Design review of a minibinder against a bacterial DUF4031 domain-containing protein

The target is a bacterial DUF4031 domain-containing protein with this sequence: MAVYVDPIFDHGEKGLWCHLTGESMEELHTFAKQLGLRRIWFQPKSIPHYDLNPYLRQLAVENGAIPLSRKEFVKKVREMKAQWGE

The starting design is a 91-residue minibinder: SAENLPDLIYYTETMLELLEDEEYADLEHAFKLFLDVADDENLREYAGEIREMARLFAAAGGRFSEEQKRRFDRSAVRLLRKVERAFEAAQ

Predicted complex (target, then binder):
């Protein structure tokens, strides 16, 4: 089981955010719940993910989320989608 | 719309880094993620650059020639400049 975060990126007026994703939706939702996130915040779009602010990103990494660079994150998502048959 | 512009910048910058590294499978994936984030207005506004990049992937056999790399780079840089200007204007 693994979950991943990419780097914090500046979204202007919306603030600083990163993405939390995982190898399966079950793993992602379980980890997010343990982090205190609400399921309704899940975004099933281009990368299935939750948005994390800098505080939650640090908490996620402390609780086992694997930090990746932007390039590594894109590669990991491609690999996961291949495993899902997408 | 302006709300997608930071994500468009993020993926375009990522594409330029992957192009430099010659990681073509990941480059094409980043392009698909860019397209998934773009709304209809974004697709129309940036159609020229998007079409050129898509054409280059279709013509390539899993890697770019030096000419294809230069053409992709020009299109991605032009795209990045346009999106950055739109983002700054929207602040």
């Amino acid at each position: 089981m693994a979950v991943y975060v990419d780097p914090i990126f500046d979204h202007g007026e919306k603030g600083l955010w990163c993405h939390l994703t995982g190898e399966s939706m079950e793993e992602l939702h379980t980890f997010a719940k343990q982090l205190g996130l609400r399921r309704i915040w899940f975004q099933p779009k281009s990368i299935p993910h939750y948005d994390l602010n800098p505080y939650l990103r640090q908490l996620a990494v402390e609780n086992g989320a694997i930090p990746l660079s932007r390039k590594e994150f894109v590669k990991k998502v491609r690999e996961m989608k291949a495993q899902w048959g997408e | 719309s302006a709300e997608n512009l930071p994500d468009l910048i993020y993926y375009t910058e990522t594409m330029l880094e992957l192009l430099e590294d010659e990681e073509y499978a990941d480059l094409e994936h980043a392009f698909k993620l860019f397209l998934d984030v773009a709304d209809d207005e974004n697709l129309r506004e940036y159609a020229g650059e998007i079409r050129e990049m898509a054409r280059l992937f279709a013509a390539a056999g899993g890697r770019f020639s030096e000419e294809q790399k230069r053409r992709f780079d020009r299109s991605a840089v032009r795209l990045l400049r346009k999106v950055e200007r739109a983002f700054e204007a929207a602040q």

All structures and binding outcomes here are computed predictions, with no experimental measurement behind them.

Round 1 makes the edit E17D in the binder's first helix. Following this edit, the binder is predicted to bind the target less tightly than the starting design. Binder E17 forms a salt bridge with target R70 and rests against target K71, whereas the D17 variant cannot be placed reliably on the target. Aspartate keeps the charge but is a methylene shorter, which suggests that reach matters here as well as charge. The starting design remains the running best.

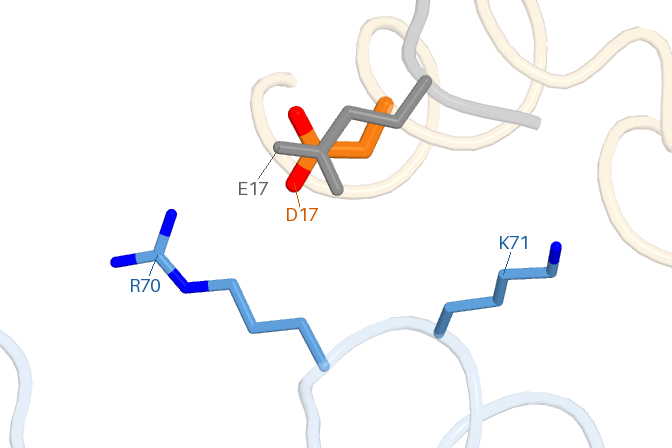
Binder edit E17D beside target R70 and K71, with the old side chain in gray, the new one in orange and target residues in blue. Dashes in these pictures mark polar contacts in a single prediction; only those that persist from model to model count as bonds in the text.

Round 2 tries D36T in the second helix. This edit in the binder is expected to lower affinity for the target sharply. Binder D36 lies against target S46, and with threonine the modelled complex becomes uncertain. Threonine removes the negative charge and branches close to the backbone, a shape that helices tend to disfavor. Either change could contribute, and D36 is kept.

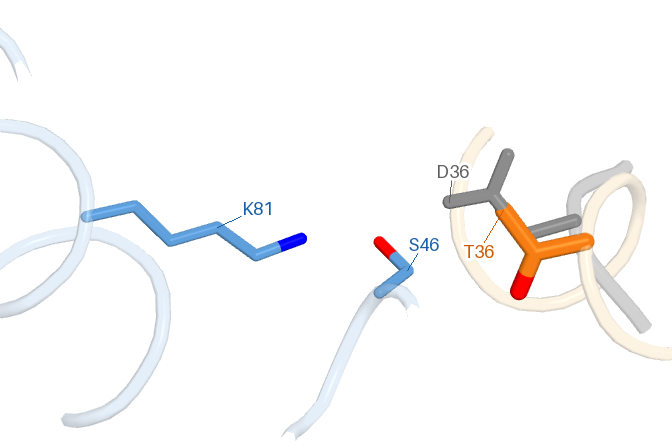
Binder edit D36T with target S46 and K81.

Round 3 returns to the first helix with E17M. In this variant, predicted recognition of the target is far poorer than in the running best. Methionine is long enough that it might lie along target K71, but it cannot replace the glutamate's salt bridge to target R70. No dependable binding geometry emerges, so the missing charge is only the likely cause. Together with E17D, this points to a need for both length and acidity, and E17 stays.

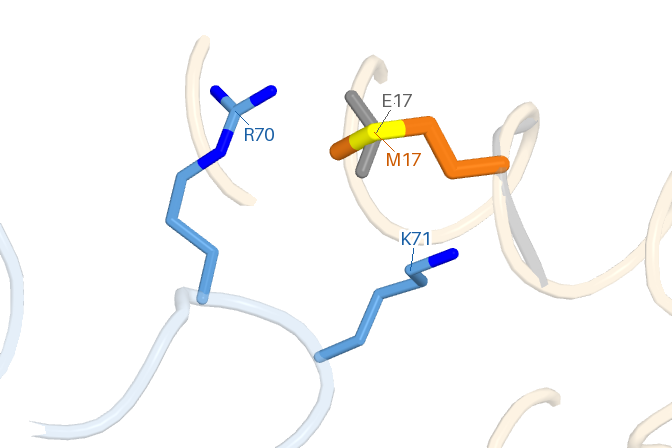
Binder edit E17M, overlaid on the earlier design's pose, with target R70 and K71.

Round 4 places D26Y in the second helix. The computed verdict on D26Y is reduced binding. Binder D26 sits against target K75 and pairs its charge with target R78, so an acid is a natural partner for this basic stretch of helix. A bulky, neutral tyrosine gives up that pairing, which plausibly explains the loss, although the variant's own contacts are too uncertain to describe. The edit is dropped.

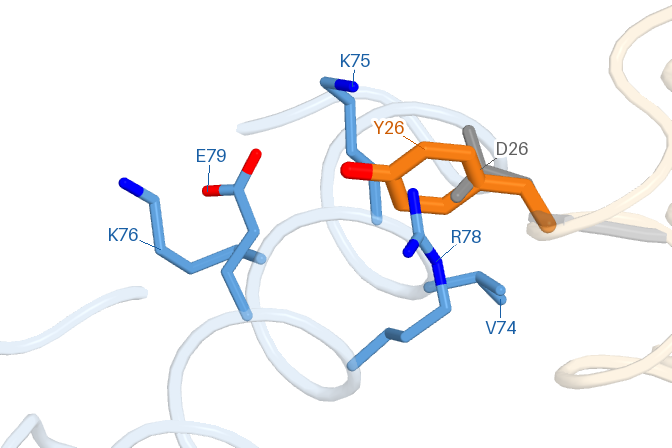
Binder edit D26Y, overlaid on the earlier design's pose, with target V74, K75, K76, R78 and E79.

Round 5 tests D36N. Against the running best, D36N is predicted to leave the design a poorer binder. Asparagine is nearly the size and shape of the aspartate that touches target S46, yet the variant has no well-defined position on the target. Since even this close substitute falls short, the carboxylate itself seems to matter, perhaps through its charge or its strength as a hydrogen-bond acceptor. The binder keeps D36.

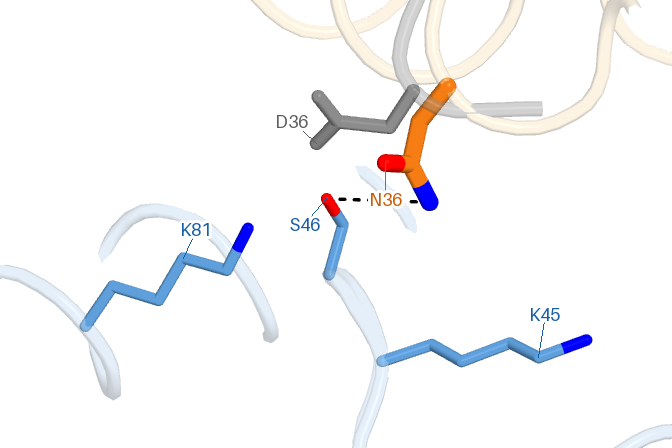
Binder edit D36N with target K45, S46 and K81.

Round 6 introduces I9T in the first helix. Following I9T, the binder is expected to hold the target less tightly. Binder I9 packs against target F9, a strand residue, and T9 still touches the same ring. The contact survives, so the difference probably lies in its quality: the smaller, more polar threonine offers an aromatic ring less hydrocarbon surface. The starting design is still the running best.

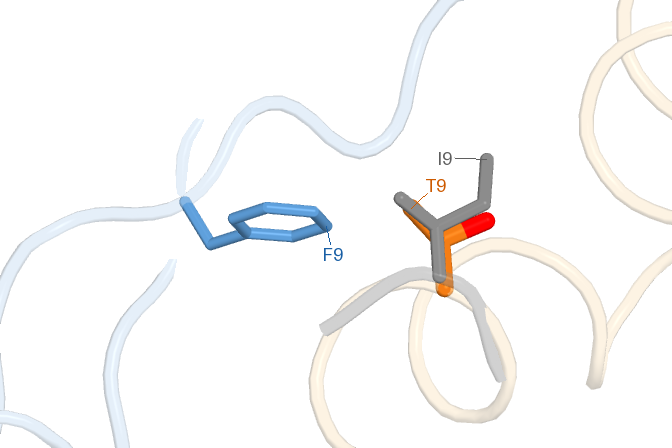
Binder edit I9T with target F9.

Round 7 makes D7E, also in the first helix. D7E in the binder is expected to raise affinity for the target. Binder D7 only grazes target H11 and H19, while E7 lies against H11 and forms a hydrogen bond to H19. The extra methylene appears to bring the carboxylate within reach of these strand histidines. Elsewhere, binder D26 gains a salt bridge with target K75. The edit is carried forward, and the D7E design becomes the running best.

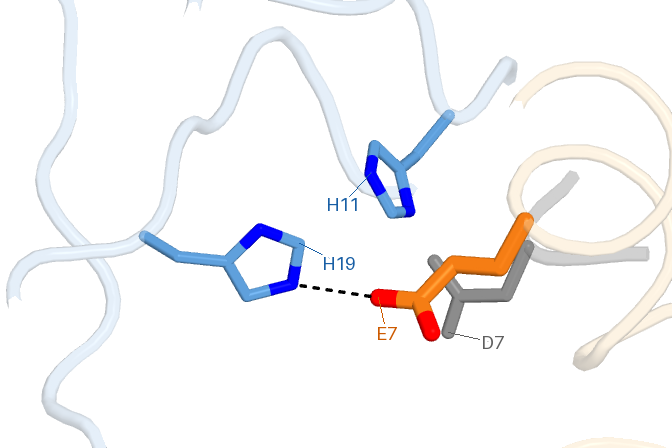
Binder edit D7E with target H11 and H19.

Round 8 adds D36L to that design. In the D36L variant, modelled recognition of the target is much poorer than in the running best. There, binder D36 both touches target S46 and hydrogen-bonds to it. A leucine side chain can make no such bond, and the variant yields no trustworthy arrangement of the two proteins. As with threonine and asparagine, loss of the carboxylate is a reasonable explanation, and the edit is discarded.

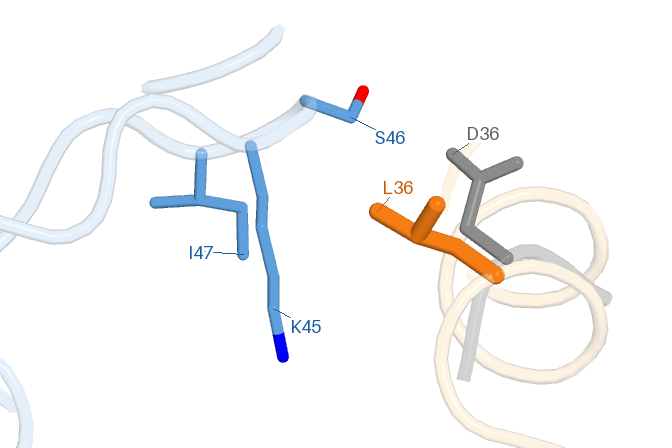
Binder edit D36L with target K45, S46 and I47.

Round 9 tries E17W. The predicted verdict on E17W is greatly reduced binding. Tryptophan puts a large, rigid, neutral ring where the binder's glutamate pairs with target R70 and leans on target K71. Aromatic rings can interact well with basic side chains, but no reliable complex emerges to suggest that this one does. The result fits the apparent need for a long acidic side chain, and E17 is retained.

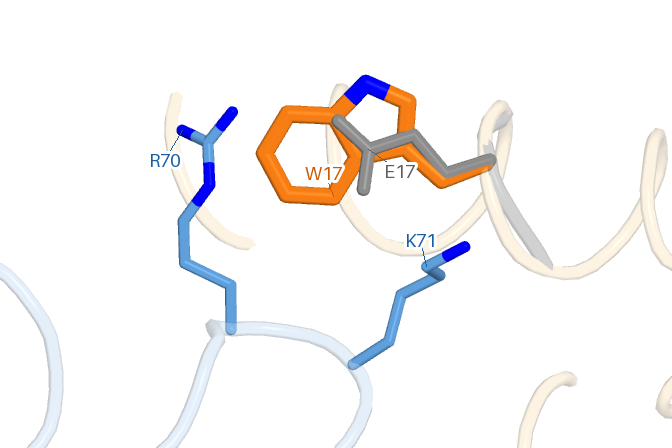
Binder edit E17W, overlaid on the earlier design's pose, with target R70 and K71.

Round 10 puts P6H near the start of the first helix. Against the running best, P6H is predicted to make a far poorer binder. Binder H6 contacts target H11, as the proline does, and binder Y10 picks up a contact with target H19. However, binder D26 loses its salt bridge to target K75, binder D36 its hydrogen bond to target S46, and binder F87 its contact with target G12. These scattered losses suggest that the compact, rigid proline helps seat the whole binder, and P6 stays.

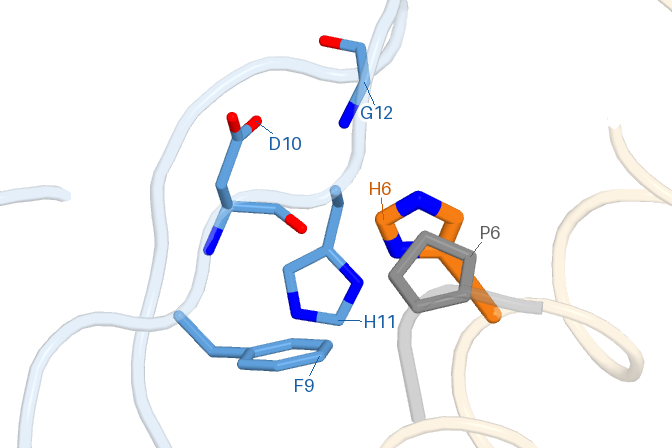
Binder edit P6H with target F9, D10, H11 and G12.

Round 11 reverses a charge in the third helix with R51E. Following R51E, the binder is predicted to bind the target about as tightly as the running best. Neither arginine nor glutamate makes a consistent contact with the target from this position, which probably explains why so large a chemical change matters so little. The edit is not carried forward.

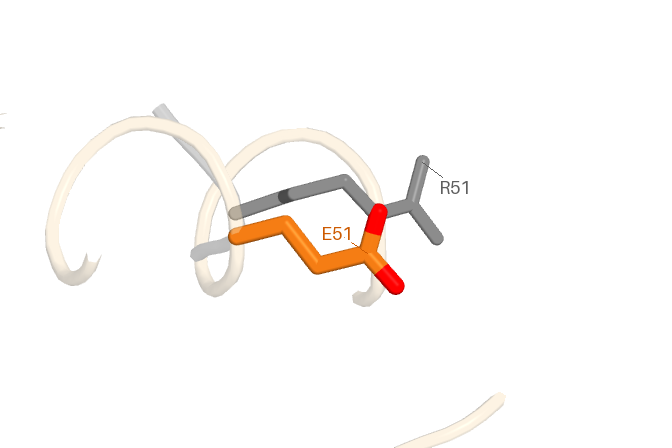
Binder edit R51E, with no target residue near enough to be drawn.

Round 12 makes T14S in the first helix. This edit in the binder is expected to lower affinity for the target. In the running best, binder T14 touches target R70 and K71, but S14 reaches only R70. Binder E17 also loses its contact with target K71, and binder D26 its salt bridge with target K75. The threonine's methyl group may fill space against the hydrocarbon stems of the basic side chains and help hold them in place. The binder keeps T14.

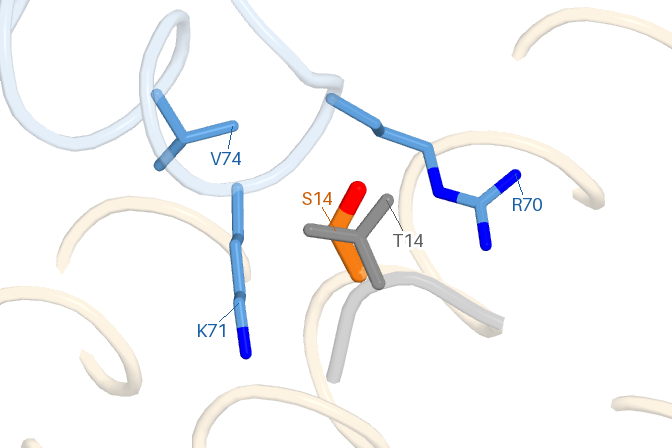
Binder edit T14S with target R70, K71 and V74.

Round 13 tests D21N, farther along the same helix. In the D21N variant, predicted recognition of the target falls far below that of the running best. Binder D21 forms a salt bridge with target K71, and with asparagine the binder's placement is no longer clear. Because the edit preserves size while removing charge, the salt bridge is the most likely thing missed. The edit is set aside.

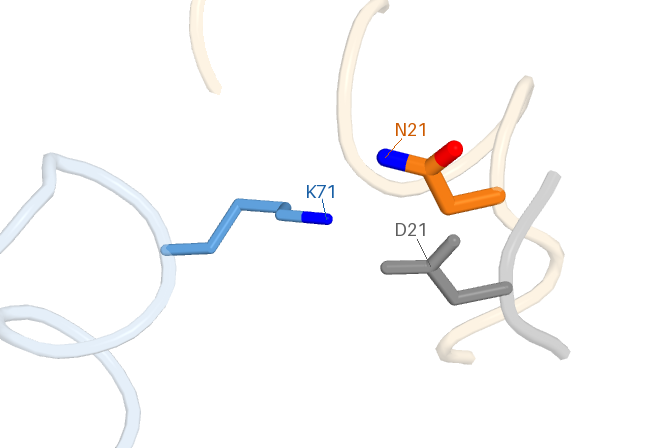
Binder edit D21N with target K71.

Round 14 tries P6E. The computed verdict on P6E is strongly reduced binding. Binder P6 rests against target H11, while the glutamate variant gives no model firm enough to show its contacts. Histidine and glutamate are both larger, more polar and more flexible than proline, so the shared loss may reflect a need for its small, rigid ring. The running best is unchanged.

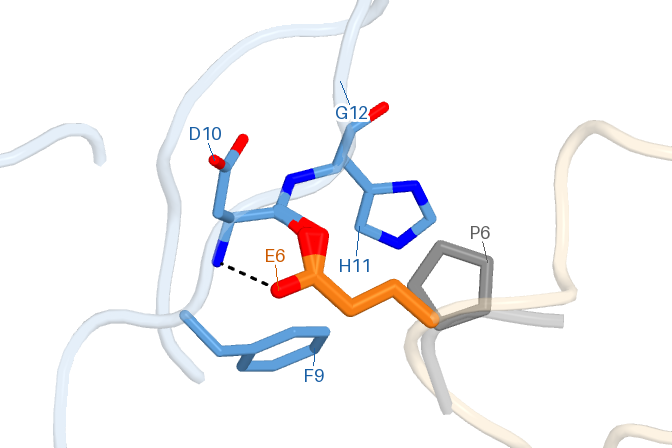
Binder edit P6E with target F9, D10, H11 and G12.

Round 15 introduces A25S in the second helix. Against the running best, A25S is predicted to leave binding essentially unchanged. Alanine and serine alike only brush target R78, so the added hydroxyl seems to have little to do. The salt bridge between binder D26 and target K75 disappears here without evident cost, which suggests that its loss alone does not explain P6H or T14S. The edit is not adopted.

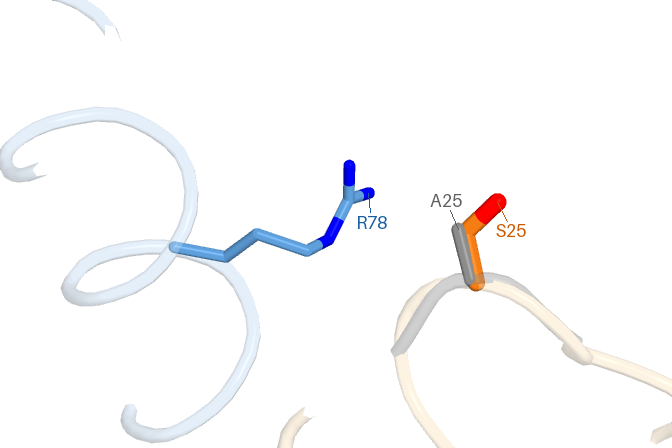
Binder edit A25S with target R78.

Round 16 makes H29F in the second helix. Following H29F, the binder is predicted to bind the target much more tightly than the running best. Binder H29 hydrogen-bonds to the backbone of target V74 and sits against target V74, V77 and R78. F29 gives up the hydrogen bond, keeps those neighbors and also reaches target K81, while binder L33 loses touch with target V74. The valines and the stems of the basic residues offer a largely nonpolar surface, which a phenyl ring probably suits better than a polar imidazole does. The edit is carried forward.

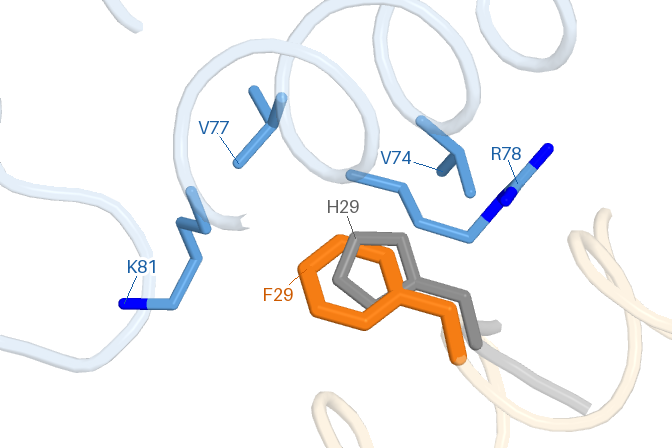
Binder edit H29F with target V74, V77, R78 and K81.

The best design overall combines D7E and H29F, has a confidently modelled interface, and is predicted to bind far better than the start. Its sequence is: SAENLPELIYYTETMLELLEDEEYADLEFAFKLFLDVADDENLREYAGEIREMARLFAAAGGRFSEEQKRRFDRSAVRLLRKVERAFEAAQ

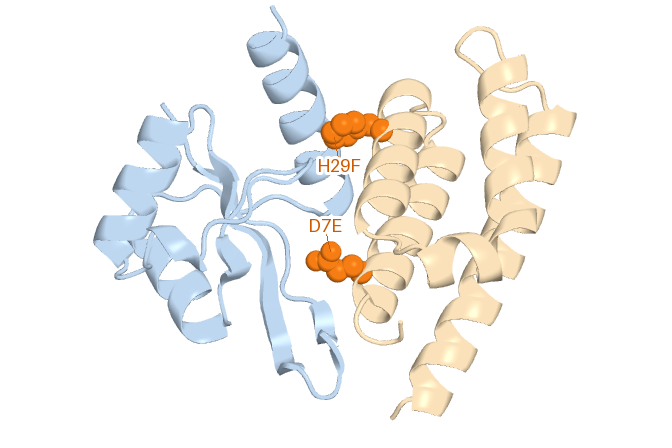
The whole final complex, with the target in pale blue, the binder in pale orange and the side chains changed by D7E and H29F as orange spheres.

The predictions favor a binder that meets the target's basic helix with acids of suitable length. Binder E13 and E17 pair with target R70, binder D21 with target K71, binder E23 with target K75, and binder D26 with target K75 and R78. Alongside these charges they favor nonpolar packing, with threonine over serine at binder position 14 and phenylalanine at position 29 against target V74 and V77. Beside target S46, aspartate at binder position 36 is preferred to every alternative tried.

On the target's strands, the predictions favor binder P6 and I9 against target H11 and F9, and a glutamate at binder position 7 long enough to reach target H19. Binder E3, Y10, L18, L33 and F87 also contact the target, but like E13 and E23 they are never edited, so their importance is untested. Binder edits A25S and R51E offer no predicted gain. The changes to avoid in the binder are neutralizing E17, D21, D26 or D36, shortening E17, trimming I9 or T14, and replacing P6 with a larger polar residue.